Biochemist: A tryptophan sits on a helix at this site on bacterial orotidine-5'-phosphate decarboxylase, facing a helical minibinder of 73 residues.

The target is: MKTIIALDFDTLEQSREFVSKLSAKNLENYAKEHNLKLIMPYLKVGMWQYYTAGNDFLKELKDLGFNIFLDLKLIDIPNTIYNATKTLLKNDIDILSLHSFAGEQALKAAVNAKNELGSKCELFGISVLTSFEEEEFKNDLGFNGSINDCVKQRCLISKKAGLDGIVSSAYEAKFAKDLGLKALTPGIRFLGNDANDQARVATPKFAIENNIDYIVAGRMITKSSNPIRAYFQCIKGEKNE

The binder starts as: MSDEEFKKELRERYRELHLLAFQAIQEAKKNGPDSESTRRAVRAVIRWYNKIARFAFRYERFQEERERRGGGS

The two are predicted to dock like this:
């Protein structure tokens, strides 16, 4: 299982300051001290960072040795998705997200662009986002089926289009994995001290037990007193103790 | 709403998203990536993006319903 760290800071400068704490040297020193293998994290670059800092920020992060999840959740007509994907994949990025609501033909267009470039970048379809969006989904769209049914439909469309994986909750990833799709799960957190948190929280350990390929971790790493320790605990599925 | 009306509306919403994204990029160049005006511009992009994603899903539900009825007649 690989860990993606969400750079959910208010400013680009705060993101850079945090990233400097995770330097390859600092990660290597921690790994040696604890008899662990050096594993460079993935960093999630979202719409905020990309629209404001562009491709130069991607290059900056790659030059520092990080892997990149470019989480733009592309949605458009097929020809536009083809051109956008082809342009974006000229950058050295490792994962690119597309919104499965764009439909099968748009997702196929992204796959075609990737294959024409010979890119190793993995293409992930956004299924249905987390529990907050689940409530909006029901209220705004009048959808009477389960979120799980919607996730299954999005997995089938994404598989048929030729995507490498799906973005879904840890609880809904099994169907994607059974189809041979990789699973990428946001919203992973350490358990709090409150016993009620356990009913709704997917942990790094739970993600490992469910064969999740990628997890996205935000504040559990970025607001930790020891971000490097928190990062390696995520990889190993350990508690924050 | 007919299939062509849905497609036209969806394409118009995508064009509006492109305009907002372009404005956010220009704002970042003019006033810097961390300025309040740039942050407002990016928030506008994200708000419209979420509305378009919901509309795109309604179009897929419309297409699914049409196929079911068309297959029955």
């Amino acid at each position: 299982m690989k860990t993606i760290i969400a750079l959910d800071f208010d400013t680009l400068e705060q993101s850079r300051e945090f990233v400097s704490k995770l330097s390859a040297k600092n990660l290597e020193n921690y790994a040696k001290e604890h008899n662990l293998k050096l594993i460079m994290p993935y960093l999630k670059v979202g719409m905020w960072q990309y629209y404001t800092a562009g491709n130069d920020f991607l290059k900056e992060l790659k030059d520092l040795g990080f892997n990149i999840f470019l989480d733009l959740k592309l949605i458009d007509i097929p020809n536009t998705i083809y051109n956008a994907t082809k342009t974006l994949l000229k950058n050295d990025i490792d994962i690119l997200s597309l919104h499965s609501f764009a439909g099968e033909q748009a997702l196929k267009a992204a796959v075609n662009a990737k294959n024409e470039l010979g890119s190793k970048c993995e293409l992930f379809g956004i299924s249905v986002l987390t529990s907050f969006e689940e409530e909006e989904f029901k209220n705004d769209l009048g959808f009477n089926g389960s979120i799980n049914d919607c996730v299954k439909q999005r997995c089938l469309i994404s598989k048929k289009a030729g995507l490498d994986g799906i973005v879904s909750s840890a609880y809904e990833a099994k169907f994607a994995k059974d189809l041979g799709l990789k699973a990428l799960t946001p919203g992973i957190r350490f358990l709090g001290n409150d016993a009620n948190d356990q009913a709704r929280v997917a942990t790094p350990k739970f993600a490992i037990e469910n064969n999740i390929d990628y997890i996205v971790a935000g504040r559990m790493i970025t607001k930790s007193s020891n971000p490097i320790r928190a990062y390696f605990q995520c990889i190993k599925g350990e508690k924050n103790e | 709403m007919s299939d062509e009306e849905f497609k036209k509306e969806l394409r118009e919403r995508y064009r509006e998203l492109h305009l907002l994204a372009f404005q956010a990029i220009q704002e970042a160049k003019k006033n810097g990536p961390d300025s309040e005006s740039t942050r407002r511009a990016v928030r506008a992009v994200i708000r419209w993006y979420n509305k378009i994603a919901r509309f795109a899903f309604r179009y897929e539900r419309f297409q699914e319903e049409r196929e079911r009825r068309g297959g029955g007649s």

Structural biologist: That is the target's Trp48, which meets the binder's second helix. All structures and outcomes here are computed predictions, with no measurement behind them. Each candidate makes substitutions in the incumbent, the best binder so far, and is compared with it.

Biochemist: What happens with Ala28Gly and Ala56Gly?

Structural biologist: A large predicted loss, with no reliable placement of the binder. Ala28 rests against target Thr52, while Ala56 grazes target Ile75 and Phe101. Glycine removes those methyl groups and may loosen both helices.

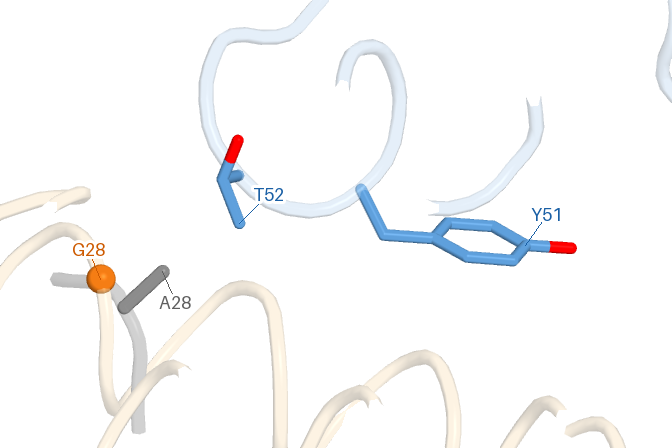
Ala28Gly near target Tyr51 and Thr52, with the old side chain gray, the new orange and target residues blue. Dashes in these pictures mark polar contacts in a single prediction; the text counts only contacts that most of the models share.

Biochemist: And His18Asn with Phe57Lys?

Structural biologist: It ranks far lower, and its binding arrangement is uncertain. His18 hydrogen-bonds to target Asp76, and Phe57 lies among target Phe101, Leu141, Phe143 and Cys150. Asparagine may fall short, or lysine's charge may suit that oily patch poorly.

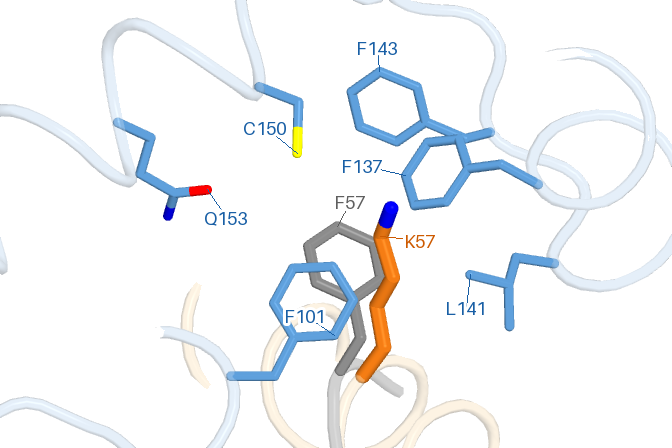
Phe57Lys laid onto the earlier pose, near target Phe101, Leu141 and Phe143.

Biochemist: Tyr14Lys with Glu60Tyr?

Structural biologist: A predicted loss, without a dependable pose. The pair removes a ring lying along target Ile75, Asp76 and Ile77, and a salt bridge to target Arg154. Either change could be responsible.

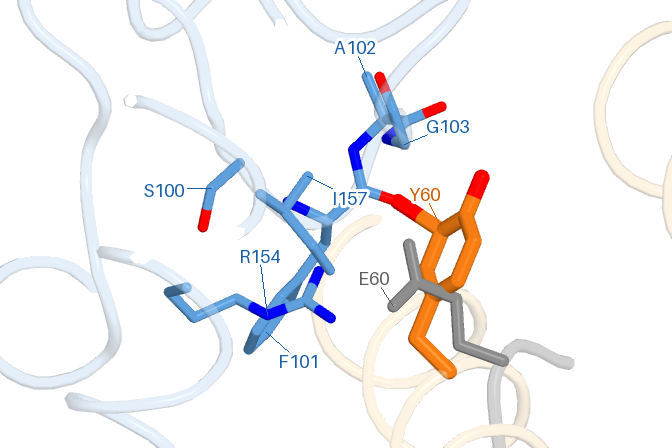
Glu60Tyr near target Phe101, Gly103 and Arg154.

Biochemist: How about Arg39Met and Phe57Leu?

Structural biologist: That ranks lower, its placement unresolved. Arg39 touches target Trp48 and hydrogen-bonds to the backbone of target Asp10, a bond methionine cannot replace. Leucine keeps position 57 hydrophobic but alters its shape, so the blame is unclear.

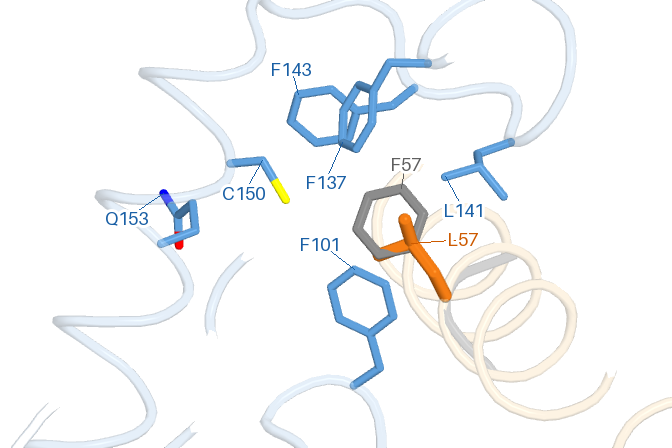
Phe57Leu near target Phe101, Leu141 and Phe143.

Biochemist: Arg39Ile with Tyr49Leu?

Structural biologist: The predicted loss is large, and no trustworthy pose emerges. Tyr49 contacts target Met47, Lys73, Ile75 and His99 and hydrogen-bonds to the Lys73 backbone. Neither replacement side chain can hydrogen-bond, so two anchors may disappear together.

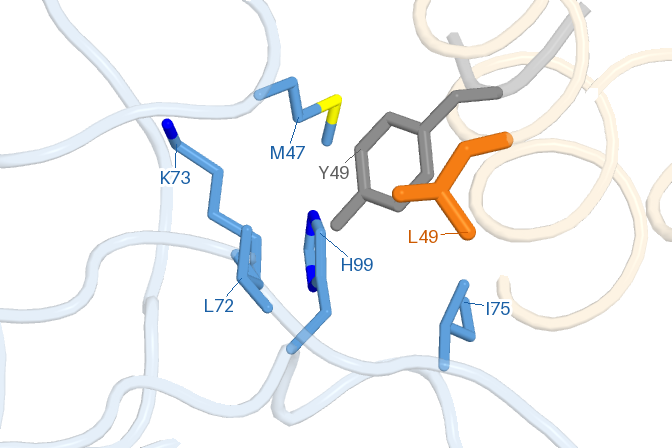
Tyr49Leu laid onto the earlier pose, near target Met47, Lys73 and Ile75.

Biochemist: What of Tyr14Phe and Arg61Leu?

Structural biologist: The ranking holds level, so the starting design stays. Phe14 keeps tyrosine's partners, and Leu61 meets target Phe143 as arginine does. The hydroxyl and the charge both look dispensable.

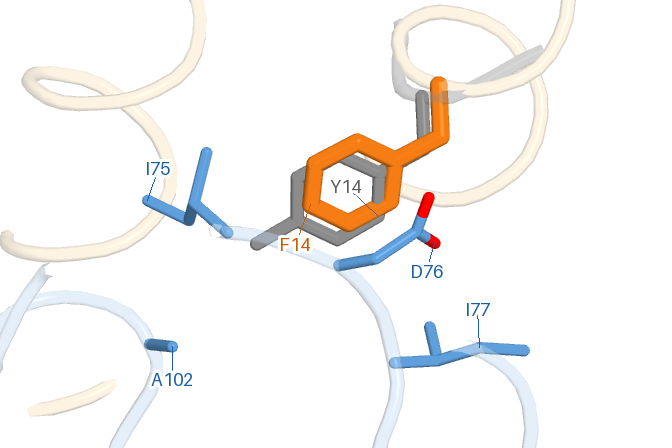
Tyr14Phe near target Ile75, Asp76 and Ile77.

Biochemist: Ala21Val with Glu64Leu?

Structural biologist: It ranks higher and becomes the incumbent. Valine settles against target Tyr51, which alanine only brushes. Leu64 lightly touches target Gln153, Arg154 and Ile157, where glutamate skims just Gln153. Added nonpolar surface plausibly helps, though neither substitution is isolated.

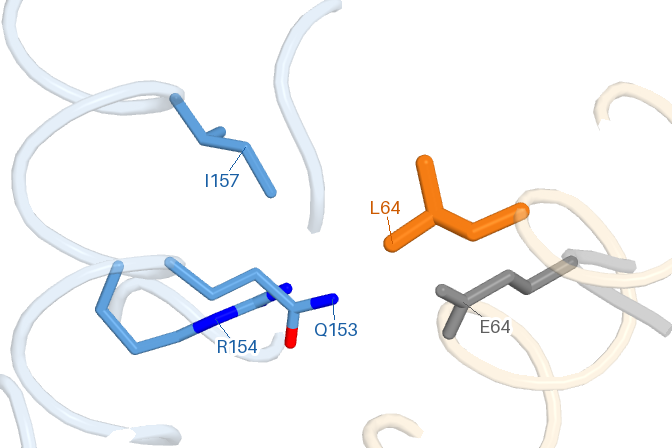
Glu64Leu near target Gln153, Arg154 and Ile157.

Biochemist: Then Arg58Met and Leu64Tyr?

Structural biologist: No appreciable change, so neither is kept. Tyrosine leans more firmly on target Gln153, while methionine gives up a hydrogen bond to the backbone of target Asp140 and finds no stable partner. The effects may cancel, or both be small.

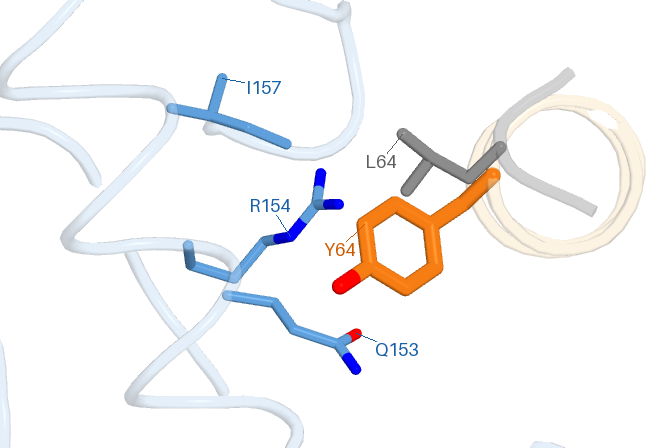
Leu64Tyr near target Gln153, Arg154 and Ile157.

Biochemist: Ile25Val alone?

Structural biologist: It ranks alongside the incumbent, which stays. Both side chains merely graze target Tyr51, so the missing carbon probably contributes little.

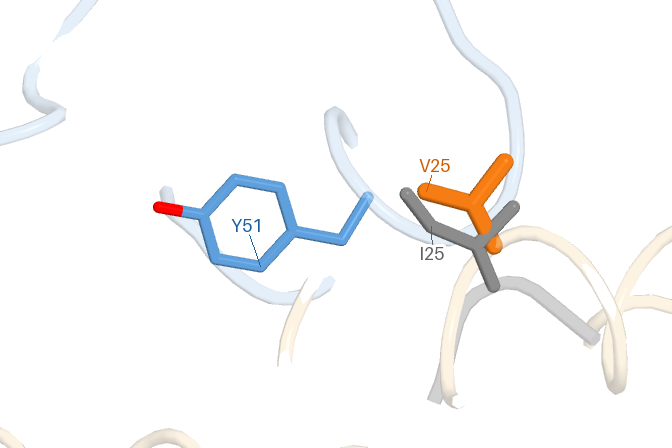
Ile25Val near target Tyr51.

Biochemist: And Ala53Val?

Structural biologist: A predicted gain, carried forward. Alanine scarcely reaches target Ile75, His99 and Phe101, whereas valine sits against both rings, apparently filling spare room. Binder Arg39 also adds contact with target Asp10. This time one substitution earns the credit.

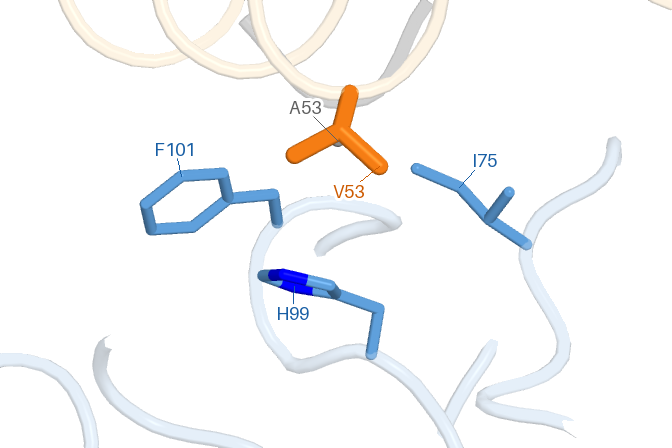
Ala53Val near target Ile75, His99 and Phe101.

Biochemist: Phe57Ala together with Arg61Ala?

Structural biologist: This candidate ranks higher and takes over. Ala57 retains target Phe101 and Leu141 but lets go of Phe143 and Cys150. Ala61 still meets target Gly142 and Phe143, without arginine's hydrogen bond to the Gly142 backbone. Nearby, binder Arg58 and Glu60 gain contacts while Val53 and Arg54 shed some. Smaller side chains may let the helix seat better, though the contacts alone don't explain the gain.

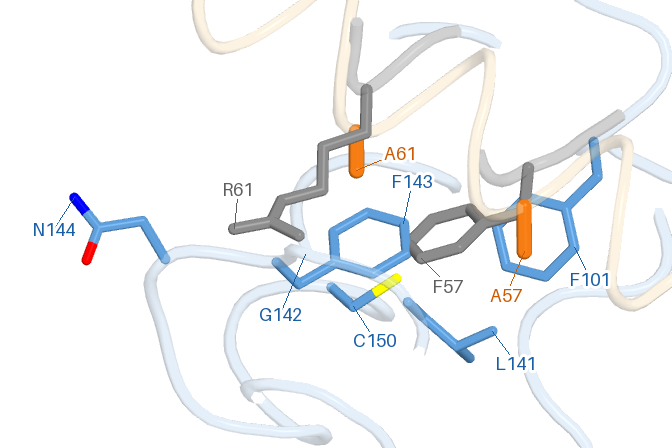
Phe57Ala and Arg61Ala near target Phe101, Leu141, Gly142 and Phe143.

Biochemist: What does Arg54Gly do?

Structural biologist: The ranking hardly moves, and arginine stays. Glycine forfeits contact with target Phe132 and a salt bridge to target Glu136, only skimming target Phe137 and Leu141. That bridge seems to count for little.

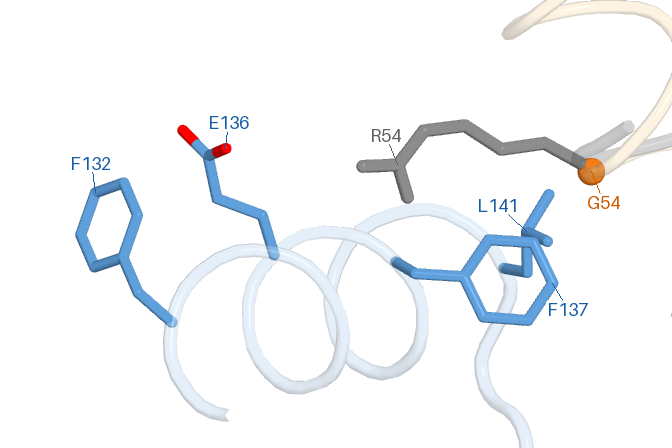
Arg54Gly near target Phe132, Glu136, Phe137 and Leu141.

Biochemist: Ile46Glu with Ala56Gly?

Structural biologist: It ranks far lower. Glu46 abandons isoleucine's hold on target Trp48 and just brushes target Met47, while Gly56 nearly loses target Phe101. A charge in nonpolar surroundings is plausibly costly, but Ala56Gly now features in two large losses, so it is suspect too.

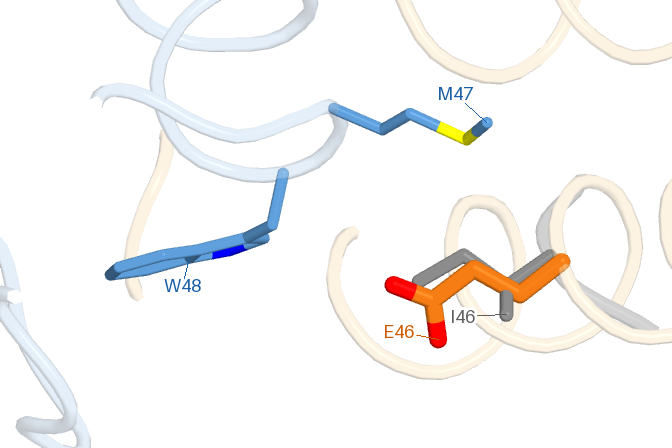
Ile46Glu near target Met47 and Trp48.

Biochemist: Ala24Thr and Val42Phe?

Structural biologist: A tie, leaving the incumbent in place. Phe42 extends valine's contact with target Trp48 to Met47 and Tyr51, while position 24 stays marginal. However, binder Asp34 loses its hydrogen bond to the backbone of target Leu12, and binder Thr38 leaves target Thr52, perhaps offsetting the ring's reach.

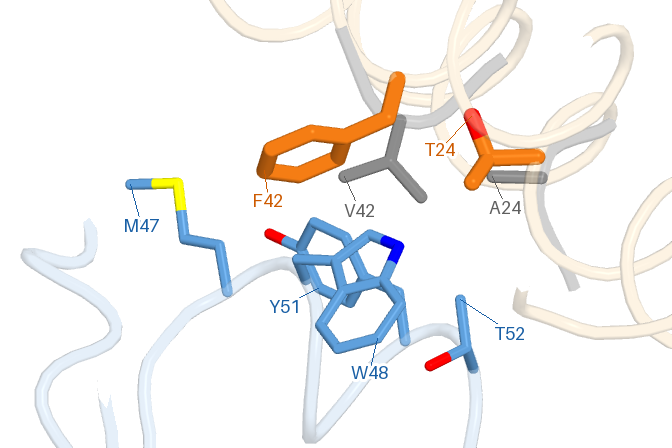
Val42Phe and Ala24Thr near target Met47, Trp48, Tyr51 and Thr52.

Biochemist: What if Val42Phe comes with Thr38Ala?

Structural biologist: Again level, and not adopted. Position 38 trades target Thr52 for Trp48, and Phe42 spreads as before. Asp34's hydrogen bond vanishes here too, suggesting that the ring displaces the binder's loop.

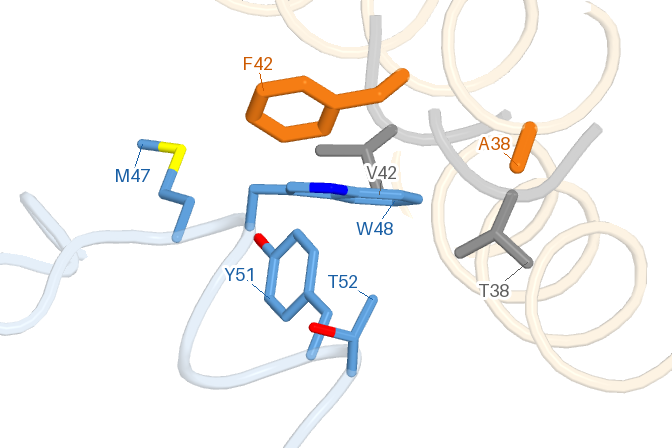
Val42Phe and Thr38Ala near target Met47, Trp48, Tyr51 and Thr52.

Biochemist: And the charge reversal Glu60Lys?

Structural biologist: Neither a predicted gain nor a loss, so glutamate remains. Lysine keeps contact with target Phe101 but puts a like charge beside target Arg154. Binder Arg58 regains its hydrogen bond to target Asp140, which may compensate, but the salt bridge looks optional.

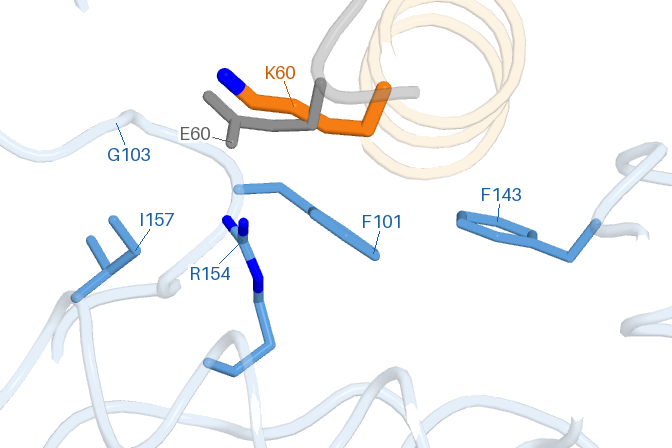
Glu60Lys near target Phe101 and Arg154.

Biochemist: Tyr49His?

Structural biologist: It ranks about even and is not kept. Histidine preserves the contacts with target Met47, Lys73 and Ile75, including the backbone hydrogen bond. A polar ring seems sufficient, which fits the loss in the candidate carrying leucine here.

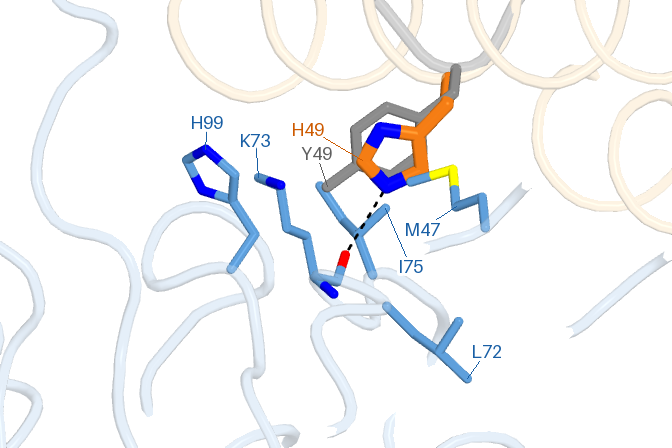
Tyr49His near target Met47, Lys73 and Ile75.

Biochemist: Tyr14Ser with Ala24Thr?

Structural biologist: Essentially unchanged, so the incumbent stands. Serine exchanges the ring's contacts for a hydrogen bond to target Asp76, and Thr24 moves from grazing target Tyr51 to resting on it. Binder Leu10 now meets target Asp76 and Ile77, possibly covering for the ring.

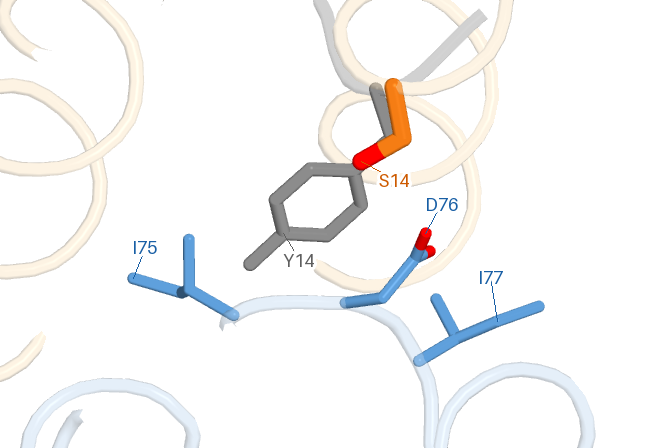
Tyr14Ser near target Ile75, Asp76 and Ile77.

Biochemist: Which design is best overall?

Structural biologist: The one carrying Ala21Val, Ala53Val, Phe57Ala, Arg61Ala and Glu64Leu. It ranks far higher than the start, with a confidently predicted interface.

Its sequence is: MSDEEFKKELRERYRELHLLVFQAIQEAKKNGPDSESTRRAVRAVIRWYNKIVRFAARYEAFQLERERRGGGS

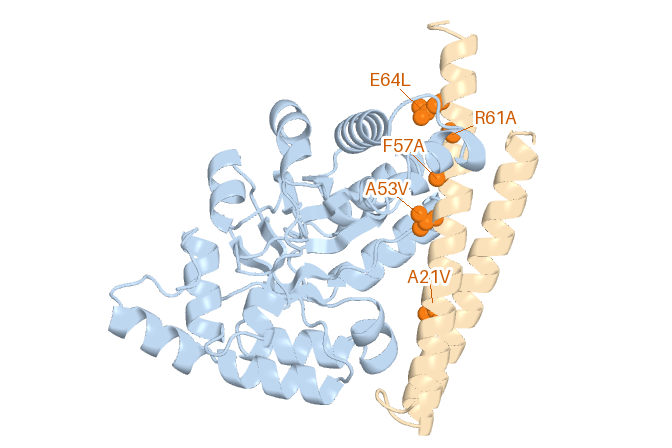
The final complex, target pale blue and binder pale orange, with side chains that differ from the start as orange spheres.

Biochemist: So what does this target want from a binder?

Structural biologist: The predictions favor modest nonpolar side chains against its rings: Val21 at target Tyr51, Val42 and Ile46 at target Trp48, and Val53, the clearest case, at target His99. Toward target Phe101, Leu141 and Phe143, they favor alanines at 57 and 61 with leucine at 64, though these arrive in paired substitutions.

They also favor keeping a hydrogen-bonding ring at 49 for the target's Lys73 backbone and, less certainly, His18 and Arg39 for target Asp76 and Asp10. Position 14 tolerates phenylalanine or serine, the salt bridges from 54 and 60 each seem expendable, and extra bulk at 42 brings no net gain. Avoid glycine at 28 and 56, and new charges at 14, 46 and 57, remembering that each of those warnings rests on candidates with two substitutions.